# Mutations in an antibody Fv directed at a Rubritalea DUF2314 protein

The binder, an antibody Fv, covers a surface of strands and loops on a DUF2314 domain-containing protein from Rubritalea, where acidic side chains lie among aromatic and aliphatic ones. All structures and binding effects described here are computed, not measured.

Target sequence: MSEEEKYPYATLENDGYELDLIEAENRQKQGFLEEPIPADDERFAVEEGDIVKLVFHYAKPFKVEGKSHSLEHMWAVVTNTDDGIIVGYLDNQPQYTKLLTPGQEINFHPEHIIAIWRGE

Starting heavy and light chains: VH: DVQLVESGGGLVQPGGSRKLSCAASGFTFSNAEMHWVRQAPEMGLEWVAYISLSGKKTYYGDTVKGRFTISRDNPKNTLFLQMTSLRSEDTAMYYCARDGIEDGVLLFGMDYWGQGTSVTVSS VL: NIMLTQSPSSLAVSAGERVTMSCKSTQSRASSPNAEERLAWYQQKPGQSPKLLIYWVSYRYSGVPDRFTGSGSGTDFTLTINSVQPEDLAVYYCHQQDNPSTFGGGTKLEIK

A model of the two together, with the target as the first chain:
Amino acid sequence: MSEEEKYPYATLENDGYELDLIEAENRQKQGFLEEPIPADDERFAVEEGDIVKLVFHYAKPFKVEGKSHSLEHMWAVVTNTDDGIIVGYLDNQPQYTKLLTPGQEINFHPEHIIAIWRGE
Amino acid sequence: DVQLVESGGGLVQPGGSRKLSCAASGFTFSNAEMHWVRQAPEMGLEWVAYISLSGKKTYYGDTVKGRFTISRDNPKNTLFLQMTSLRSEDTAMYYCARDGIEDGVLLFGMDYWGQGTSVTVSS
Amino acid sequence: NIMLTQSPSSLAVSAGERVTMSCKSTQSRASSPNAEERLAWYQQKPGQSPKLLIYWVSYRYSGVPDRFTGSGSGTDFTLTINSVQPEDLAVYYCHQQDNPSTFGGGTKLEIK
Repeated sequence: MSEEEKYPYATLENDGYELDLIEAENRQKQGFLEEPIPADDERFAVEEGDIVKLVFHYAKPFKVEGKSHSLEHMWAVVTNTDDGIIVGYLDNQPQYTKLLTPGQEINFHPEHIIAIWRGE
Repeated sequence: DVQLVESGGGLVQPGGSRKLSCAASGFTFSNAEMHWVRQAPEMGLEWVAYISLSGKKTYYGDTVKGRFTISRDNPKNTLFLQMTSLRSEDTAMYYCARDGIEDGVLLFGMDYWGQGTSVTVSS
Repeated sequence: NIMLTQSPSSLAVSAGERVTMSCKSTQSRASSPNAEERLAWYQQKPGQSPKLLIYWVSYRYSGVPDRFTGSGSGTDFTLTINSVQPEDLAVYYCHQQDNPSTFGGGTKLEIK
């Protein structure tokens, strides 16, 4: 084990993407989300098999209809919640990057969750 | 060296019970979601049951729901299918299958299958 | 539940020919938001257990020859074998992984 404990989440510098917190909160305040971000008691209570939505922020922007964007919303299936770090597998085919593949392991924190799938 | 070996099949009378086992080796069993799939003679594949890594989440095909129970013993690297209230239409080859994982990437596809164990429900 | 319909039920071709087979899903409620994209193809040769060919619609499983390609979106999916070989004699099944998961009825491929 190294002297420094490894930061468990993706970073723009090392991975070309990171999970976003700030943009999701801003969009909720502006009324752009169809559903409010789940309360902390829900986000901290996710368990194996739950399906959650995350915001992926890419270092390299992409264009949609001439406008520059850097965020993609994708789902993950929770597999482990031990140790305060949520592990899940990406449950989307990424549309705007080749840095990620379906089924890839994603480490995230409850505060990264912007939606929980209700199965309906 | 991934291996899945089913056992516990055989002849059983209608209304009877049978417990199938699947011994796993060559991979970290507790890191793989598992399935049972069956195939009646000269027929196609029918998915039977799914179990999550911890065993806490299970799902069943409509034809077996309420009669079959999937379970796993992760320390012993063993998957089980408890079958009850057996009917003639349950006659099939029963396969256990691993939901695939390669280098930490879940495939959402069953990449290793056992050779199967045969269950015949007949009076 | 999602149901899968495969066509044709069987076909016979000469070695070297291009083969295309279809898998169509119903538009029923799924238990996960992307269940349709969890579409896989399996090959079952006579007397053998099934083998994974394709996952996530179009990703080839390790060791699968590049003559096998998966494609499709929405409810319509296709397995293509660009130049069929004698060893490709098998039944081919599509499968979607939802809760419950579902297999198609299969397409039997014979080599003339």

Numbering is sequential along each chain and follows no antibody scheme. Initially, heavy CDR-H2 meets target Glu47 and Glu48, and CDR-H3 meets target Tyr89, Gly103 and Gln104. Light CDR-L1 and CDR-L2 cover target Ile51, Trp75, Asp91, Asn92, Pro102 and Trp117. Each mutant is compared with the parent sequence, the best design up to that point.

## Light A30K

Built from the parent sequence, light A30K is predicted to be a much weaker binder. Ala30 in CDR-L1 only grazes target Trp117 and Gly119, and the lysine mutant has no reliable pose. A long, charged side chain may fit poorly here, although such light contacts do not explain so large a loss. The mutation is dropped.

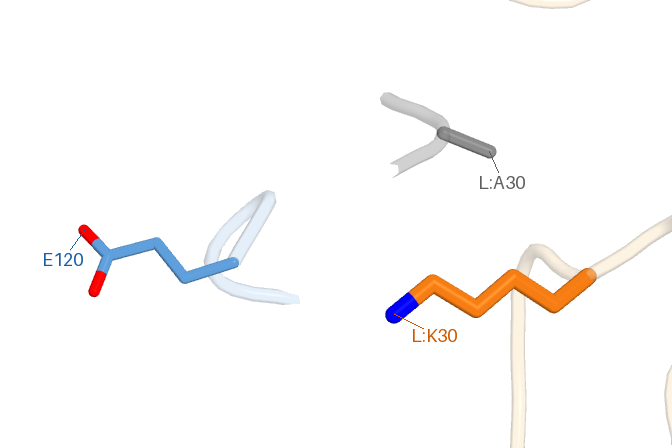
Light A30K laid onto the parent pose near target Glu120, with the old side chain gray, the new one orange and target residues blue. In every panel, a dashed line is a polar contact in that particular model; some don't hold up in repeat predictions, and the text doesn't count them.

## Heavy L106Y + light N99R

Heavy L106Y + light N99R is expected to make the binder more potent. In CDR-H3, Leu106 packs against target Tyr89 and forms a backbone hydrogen bond with target Gly103. Tyr106 keeps both and spreads its ring over Gly103 and target Glu105. In CDR-L3, Asn99 has no consistent contact, whereas Arg99 reaches the backbone of target Gly49 with a hydrogen bond and lies against target Ile51.

Elsewhere, heavy Glu33 hydrogen bonds to target Tyr89, heavy Phe108 packs against it, and light Tyr59 hydrogen bonds to target Gln93. Both larger side chains plausibly cover more surface, but their contributions cannot be separated. The pair enters the parent sequence.

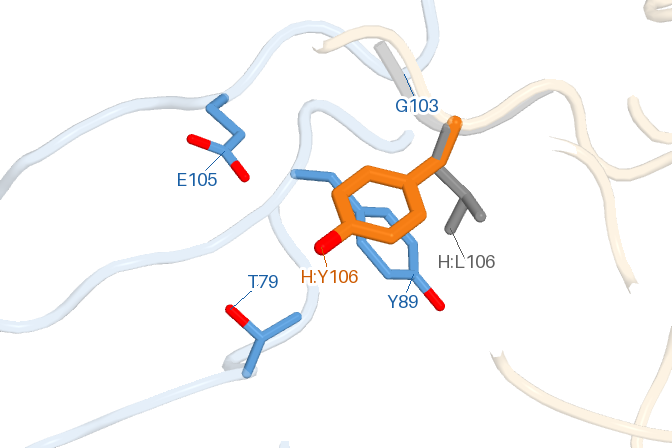
Heavy L106Y with target Thr79, Tyr89, Gly103 and Glu105.

## Heavy E33D

The predicted outcome of heavy E33D for target engagement is a loss. Glu33 in CDR-H1 hydrogen bonds to target Tyr89, which aspartate, one methylene shorter, hardly reaches. The backbone hydrogen bond from heavy Leu53 to target Glu48 also disappears, suggesting that the disturbance spreads to CDR-H2. Glu33 is retained.

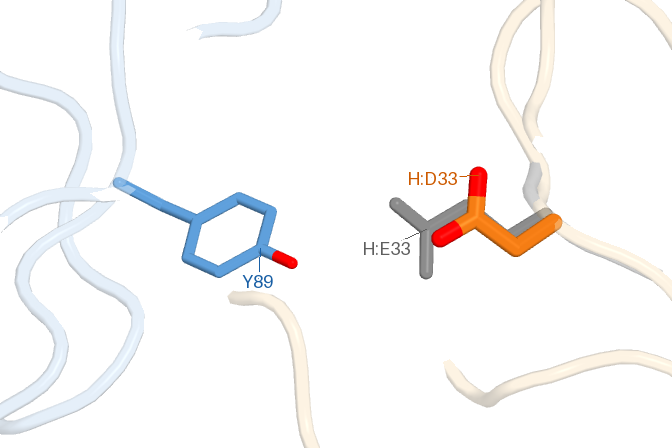
Heavy E33D with target Tyr89.

## Light R99F

Computed binding strength for light R99F is far lower than for the parent sequence. Arg99 bonds to the target Gly49 backbone and rests on target Ile51, while the mutant cannot be placed with confidence. Phenylalanine has no side-chain hydrogen-bond donor, but the starting asparagine held a pose without that bond, so the rigid ring may itself be a poor fit. Arg99 stays.

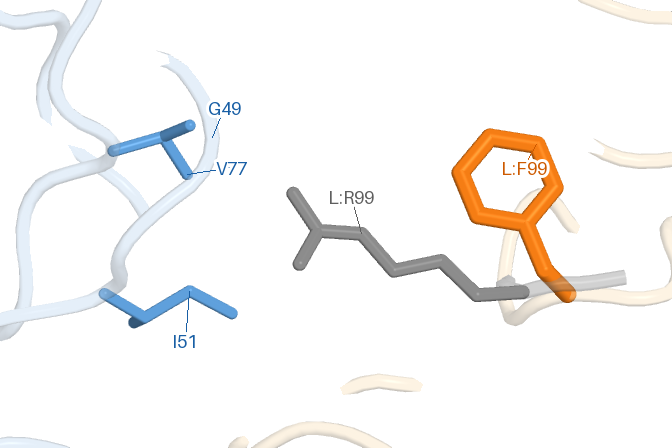
Light R99F with target Gly49, Ile51 and Val77.

## Heavy S52D

Heavy S52D is modelled as a weaker binder than the parent sequence. Ser52 in CDR-H2 hydrogen bonds to and packs against target Glu48. Aspartate puts a second negative charge beside that carboxylate, and the backbone bonds to it from heavy Leu53 and Ser54 vanish, as does the bond from heavy Glu33 to target Tyr89.

New contacts from heavy Gly104, light Ser32 and light Trp56 do not compensate. Charge repulsion is the likely cause, and Ser52 is kept.

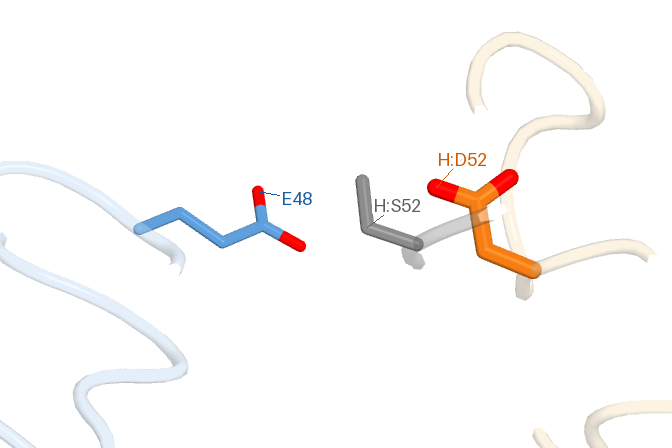
Heavy S52D with target Glu48.

## Light W56L

Light W56L is predicted to render the binder far less potent. The indole of Trp56 in CDR-L2 spans target Asp91, Asn92 and Pro102, and no dependable pose emerges with leucine. A smaller, branched side chain probably cannot replace that broad, flat surface. The parent sequence is unchanged.

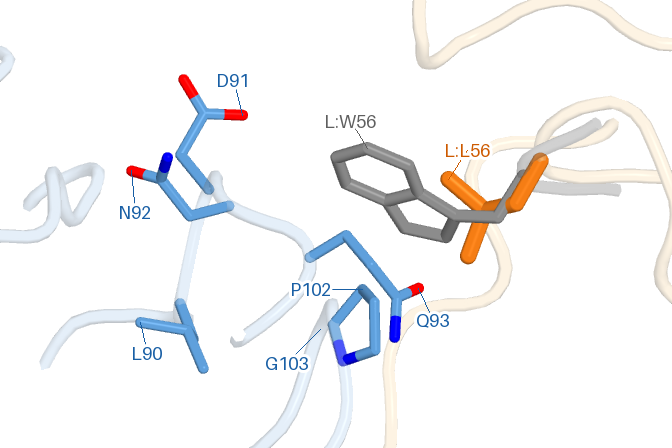
Light W56L with target Leu90, Asp91, Asn92, Gln93, Pro102 and Gly103.

## Light S32G

For light S32G, the computed outcome is essentially no change in engagement. Serine and glycine at this CDR-L1 position both just brush target Ile51 and Trp117. Heavy Gly104 gains a backbone hydrogen bond with target Glu105, while light Arg99 loses its packing on Ile51. The serine hydroxyl appears to contribute little, but removing it brings no advantage, so Ser32 remains.

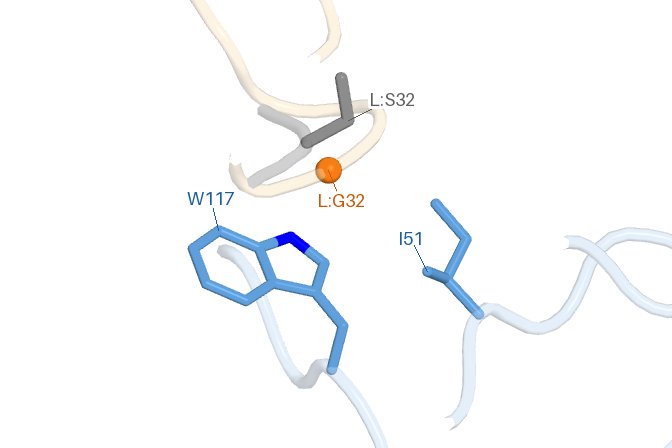
Light S32G with target Ile51 and Trp117.

## Light N34Y

Predicted binding strength for light N34Y falls far below that of the parent sequence. Asn34 in CDR-L1 hydrogen bonds to the backbone of target Asp91 and to target Asn92. The tyrosine mutant has no well-defined pose, probably because a bulky ring cannot reproduce the bonds of a compact amide. The mutation is discarded.

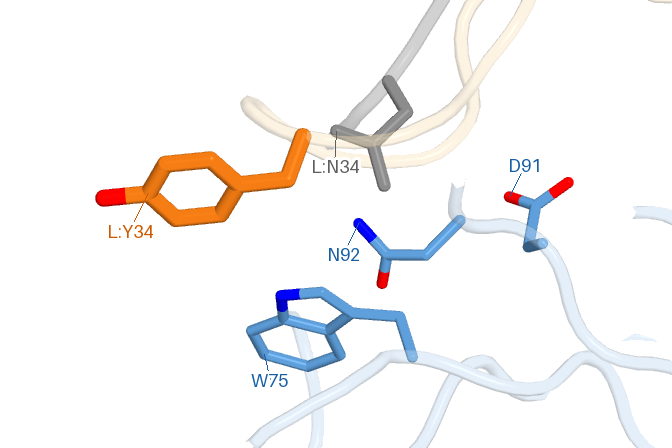
Light N34Y with target Trp75, Asp91 and Asn92.

## Light P33M

Made from the same parent sequence, light P33M is expected to be a much weaker binder. Pro33 nestles against target Ile51, Trp75 and Trp117, and methionine leaves the complex without a reliable pose. Hydrophobicity alone seems insufficient: proline may both fit this patch and hold CDR-L1 in shape. Pro33 is retained.

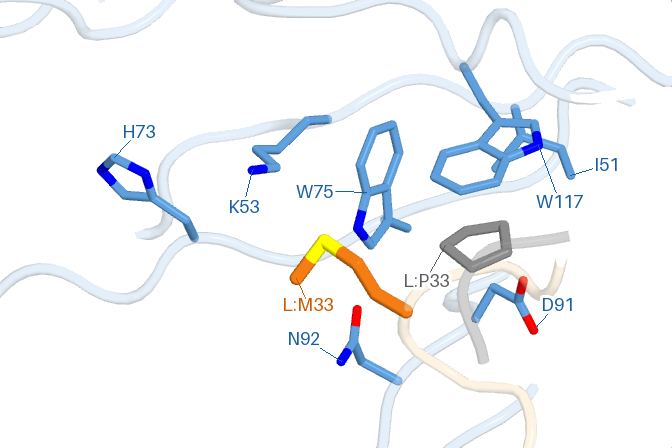
Light P33M laid onto the parent pose, with target Ile51, Lys53, His73, Trp75, Asp91, Asn92 and Trp117.

## Light A30Y + W56Y

Light A30Y + W56Y is modelled to make the binder far less potent. Ala30 has no consistent contact in this parent sequence, Trp56 covers target Asp91, Asn92 and Pro102, and the double mutant has no trustworthy placement. Enlarging residue 30 or shrinking residue 56 could be responsible, since each echoes an earlier loss. Neither mutation is kept.

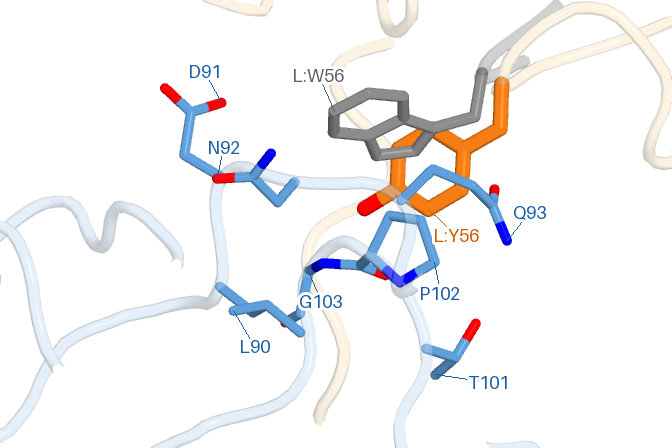
Light W56Y laid onto the parent pose, with target Leu90, Asp91, Asn92, Gln93, Thr101, Pro102 and Gly103.

## Heavy Y106F + light P33T

The expected outcome of heavy Y106F + light P33T is a large loss of engagement. The pair removes a hydroxyl from the ring lying on target Tyr89, Gly103 and Glu105, and replaces the proline on the target's Ile51 and tryptophan patch with a polar residue. No clear pose results. The earlier loss with light P33M casts suspicion on threonine, but neither mutation is isolated, and both are dropped.

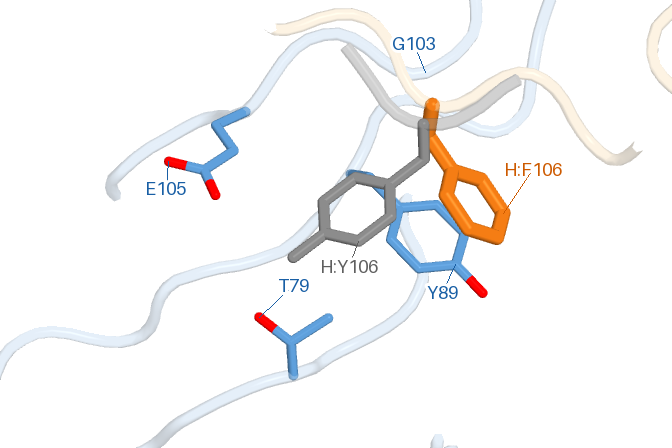
Heavy Y106F laid onto the parent pose, with target Thr79, Tyr89, Gly103 and Glu105.

## Heavy F108L

Modelled binding strength for heavy F108L is higher than for the parent sequence. Phe108 in CDR-H3 packs against target Tyr89 and Gly103, and leucine keeps only Tyr89. Heavy Gly104 gains a backbone hydrogen bond with target Glu105, heavy Tyr106 reaches target Thr79, and light Trp56 trades target Asn92 for Tyr89.

The smaller side chain may let its neighbors settle closer, outweighing the loss of the hydrogen bond from heavy Glu33 to Tyr89. Leu108 joins the parent sequence.

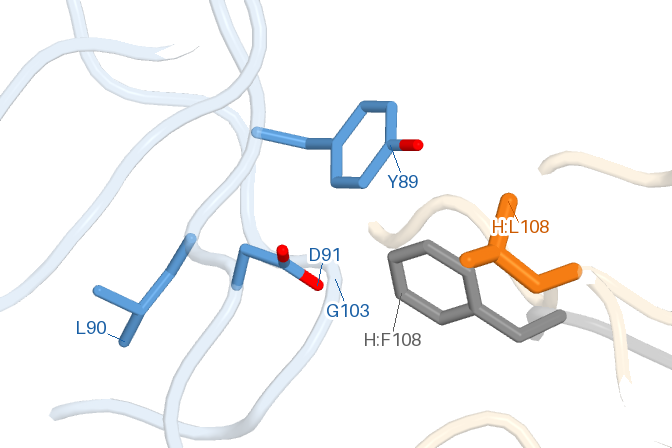
Heavy F108L with target Tyr89, Leu90, Asp91 and Gly103.

## Light N34D

Built on the new parent sequence, light N34D is predicted to bind much more weakly. Asn34 bonds to the target Asp91 backbone and to target Asn92, whereas the aspartate mutant has no reliable pose. Aspartate matches asparagine in size but lacks its donor group and brings negative charge near Asp91. Together with N34Y, this suggests a need for a small, neutral amide, and Asn34 stays.

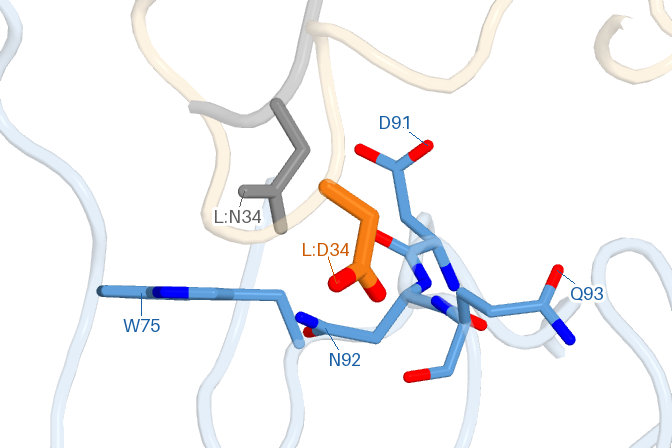
Light N34D laid onto the parent pose, with target Trp75, Asp91, Asn92 and Gln93.

## Light Q97R

Light Q97R is computed to render the binder more potent. Gln97 in CDR-L3 has no consistent contact, and arginine only skims target Tyr89, so direct contact does not explain the gain.

The effect may be indirect. Light Glu37 now packs against target Asn92 and Gln93, and light Trp56 forms a backbone hydrogen bond to Gln93. Trp56 leaves Tyr89, and light Tyr59 loses its bond to Gln93. Arg97 is carried forward.

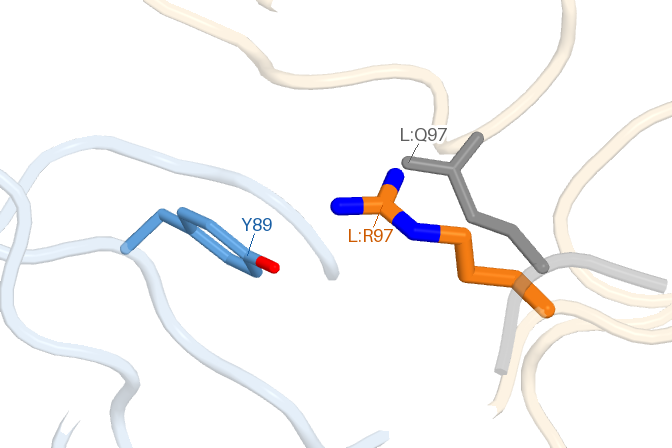
Light Q97R with target Tyr89.

## Light S31A + S32N

The modelled outcome of light S31A + S32N is a loss of engagement. Both CDR-L1 serines make only marginal contact in the parent sequence. Ala31 forms a backbone hydrogen bond to target Trp117 and Asn32 packs against target Ile51, but light Glu37 loses its packing on target Asn92. These changes do not clearly account for the result or single out either mutation. Both serines are kept.

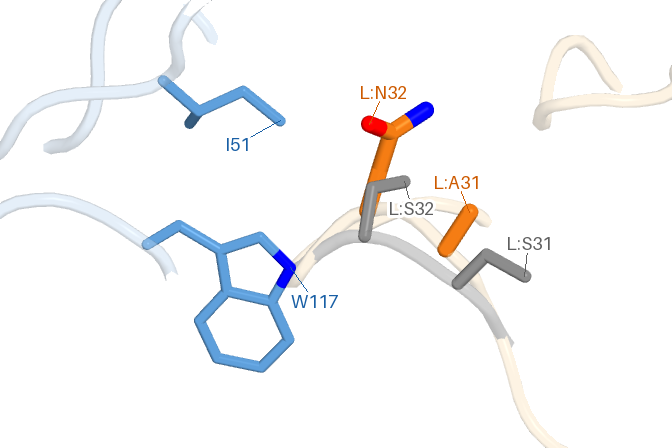
Light S31A + S32N with target Ile51 and Trp117.

## Heavy L108Y

Predicted binding strength for heavy L108Y is far lower than for the parent sequence. Leu108 packs against target Tyr89, whereas tyrosine hydrogen bonds to target Asp91 instead. Heavy Tyr106 loses target Thr79 and Glu105, and light Glu37 loses target Asn92. As the comparison with phenylalanine also suggests, a ring here probably crowds its neighbors, at a cost one new hydrogen bond does not repay. Leu108 remains.

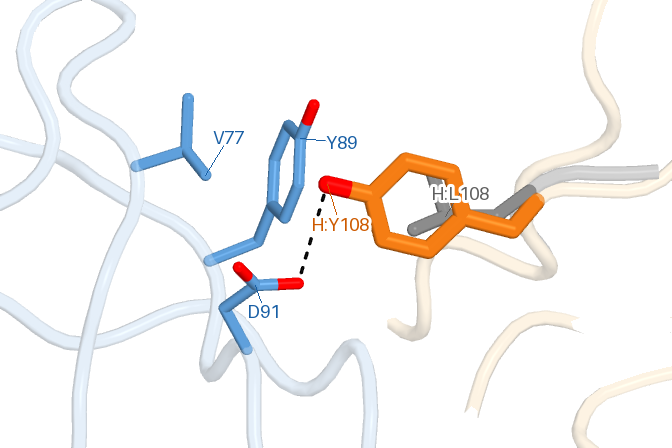
Heavy L108Y with target Val77, Tyr89 and Asp91.

## Final design and what the target favors

The best design carries heavy L106Y + F108L and light Q97R + N99R. It has a confidently modelled interface and is predicted to bind far better than the starting Fv.

Final heavy and light chains: VH: DVQLVESGGGLVQPGGSRKLSCAASGFTFSNAEMHWVRQAPEMGLEWVAYISLSGKKTYYGDTVKGRFTISRDNPKNTLFLQMTSLRSEDTAMYYCARDGIEDGVYLLGMDYWGQGTSVTVSS VL: NIMLTQSPSSLAVSAGERVTMSCKSTQSRASSPNAEERLAWYQQKPGQSPKLLIYWVSYRYSGVPDRFTGSGSGTDFTLTINSVQPEDLAVYYCHQRDRPSTFGGGTKLEIK

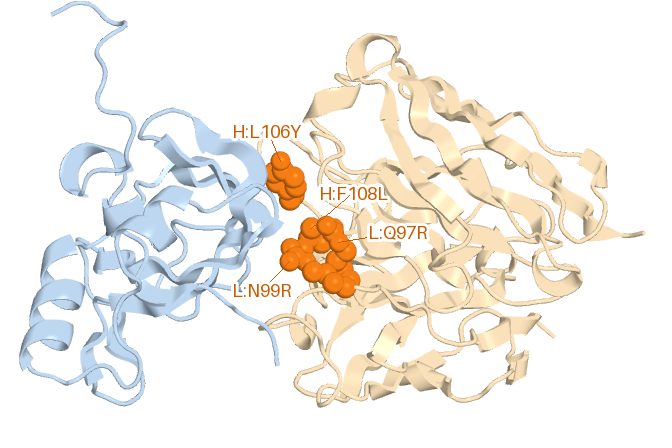
The whole final complex, with the target pale blue, the binder pale orange and side chains that differ from the start as orange spheres.

On the heavy chain, the predictions favor small, neutral hydrogen-bond donors around target Glu48, supplied by Ser52, Ser54 and the adjoining backbone. Around target Tyr89, they favor a compact aliphatic Leu108 beside Tyr106, a residue introduced only together with light Arg99. The backbones of heavy Gly104 and Tyr106 pair with target Glu105 and Gly103.

On the light chain, they favor the rigid Pro33 against target Ile51, Trp75 and Trp117, the Asn34 amide at target Asp91 and Asn92, and the broad Trp56 ring over Asp91 and target Pro102. Light Arg38 forms a salt bridge with Asp91, Arg99 reaches the target Gly49 backbone, and Arg97 appears to help indirectly.

The predictions disfavor acidic side chains at heavy 52 and light 34, next to target carboxylates, and rings at heavy 108, light 34 and light 99. They also argue against shortening heavy Glu33, enlarging light Ala30, and replacing light Pro33 or Trp56.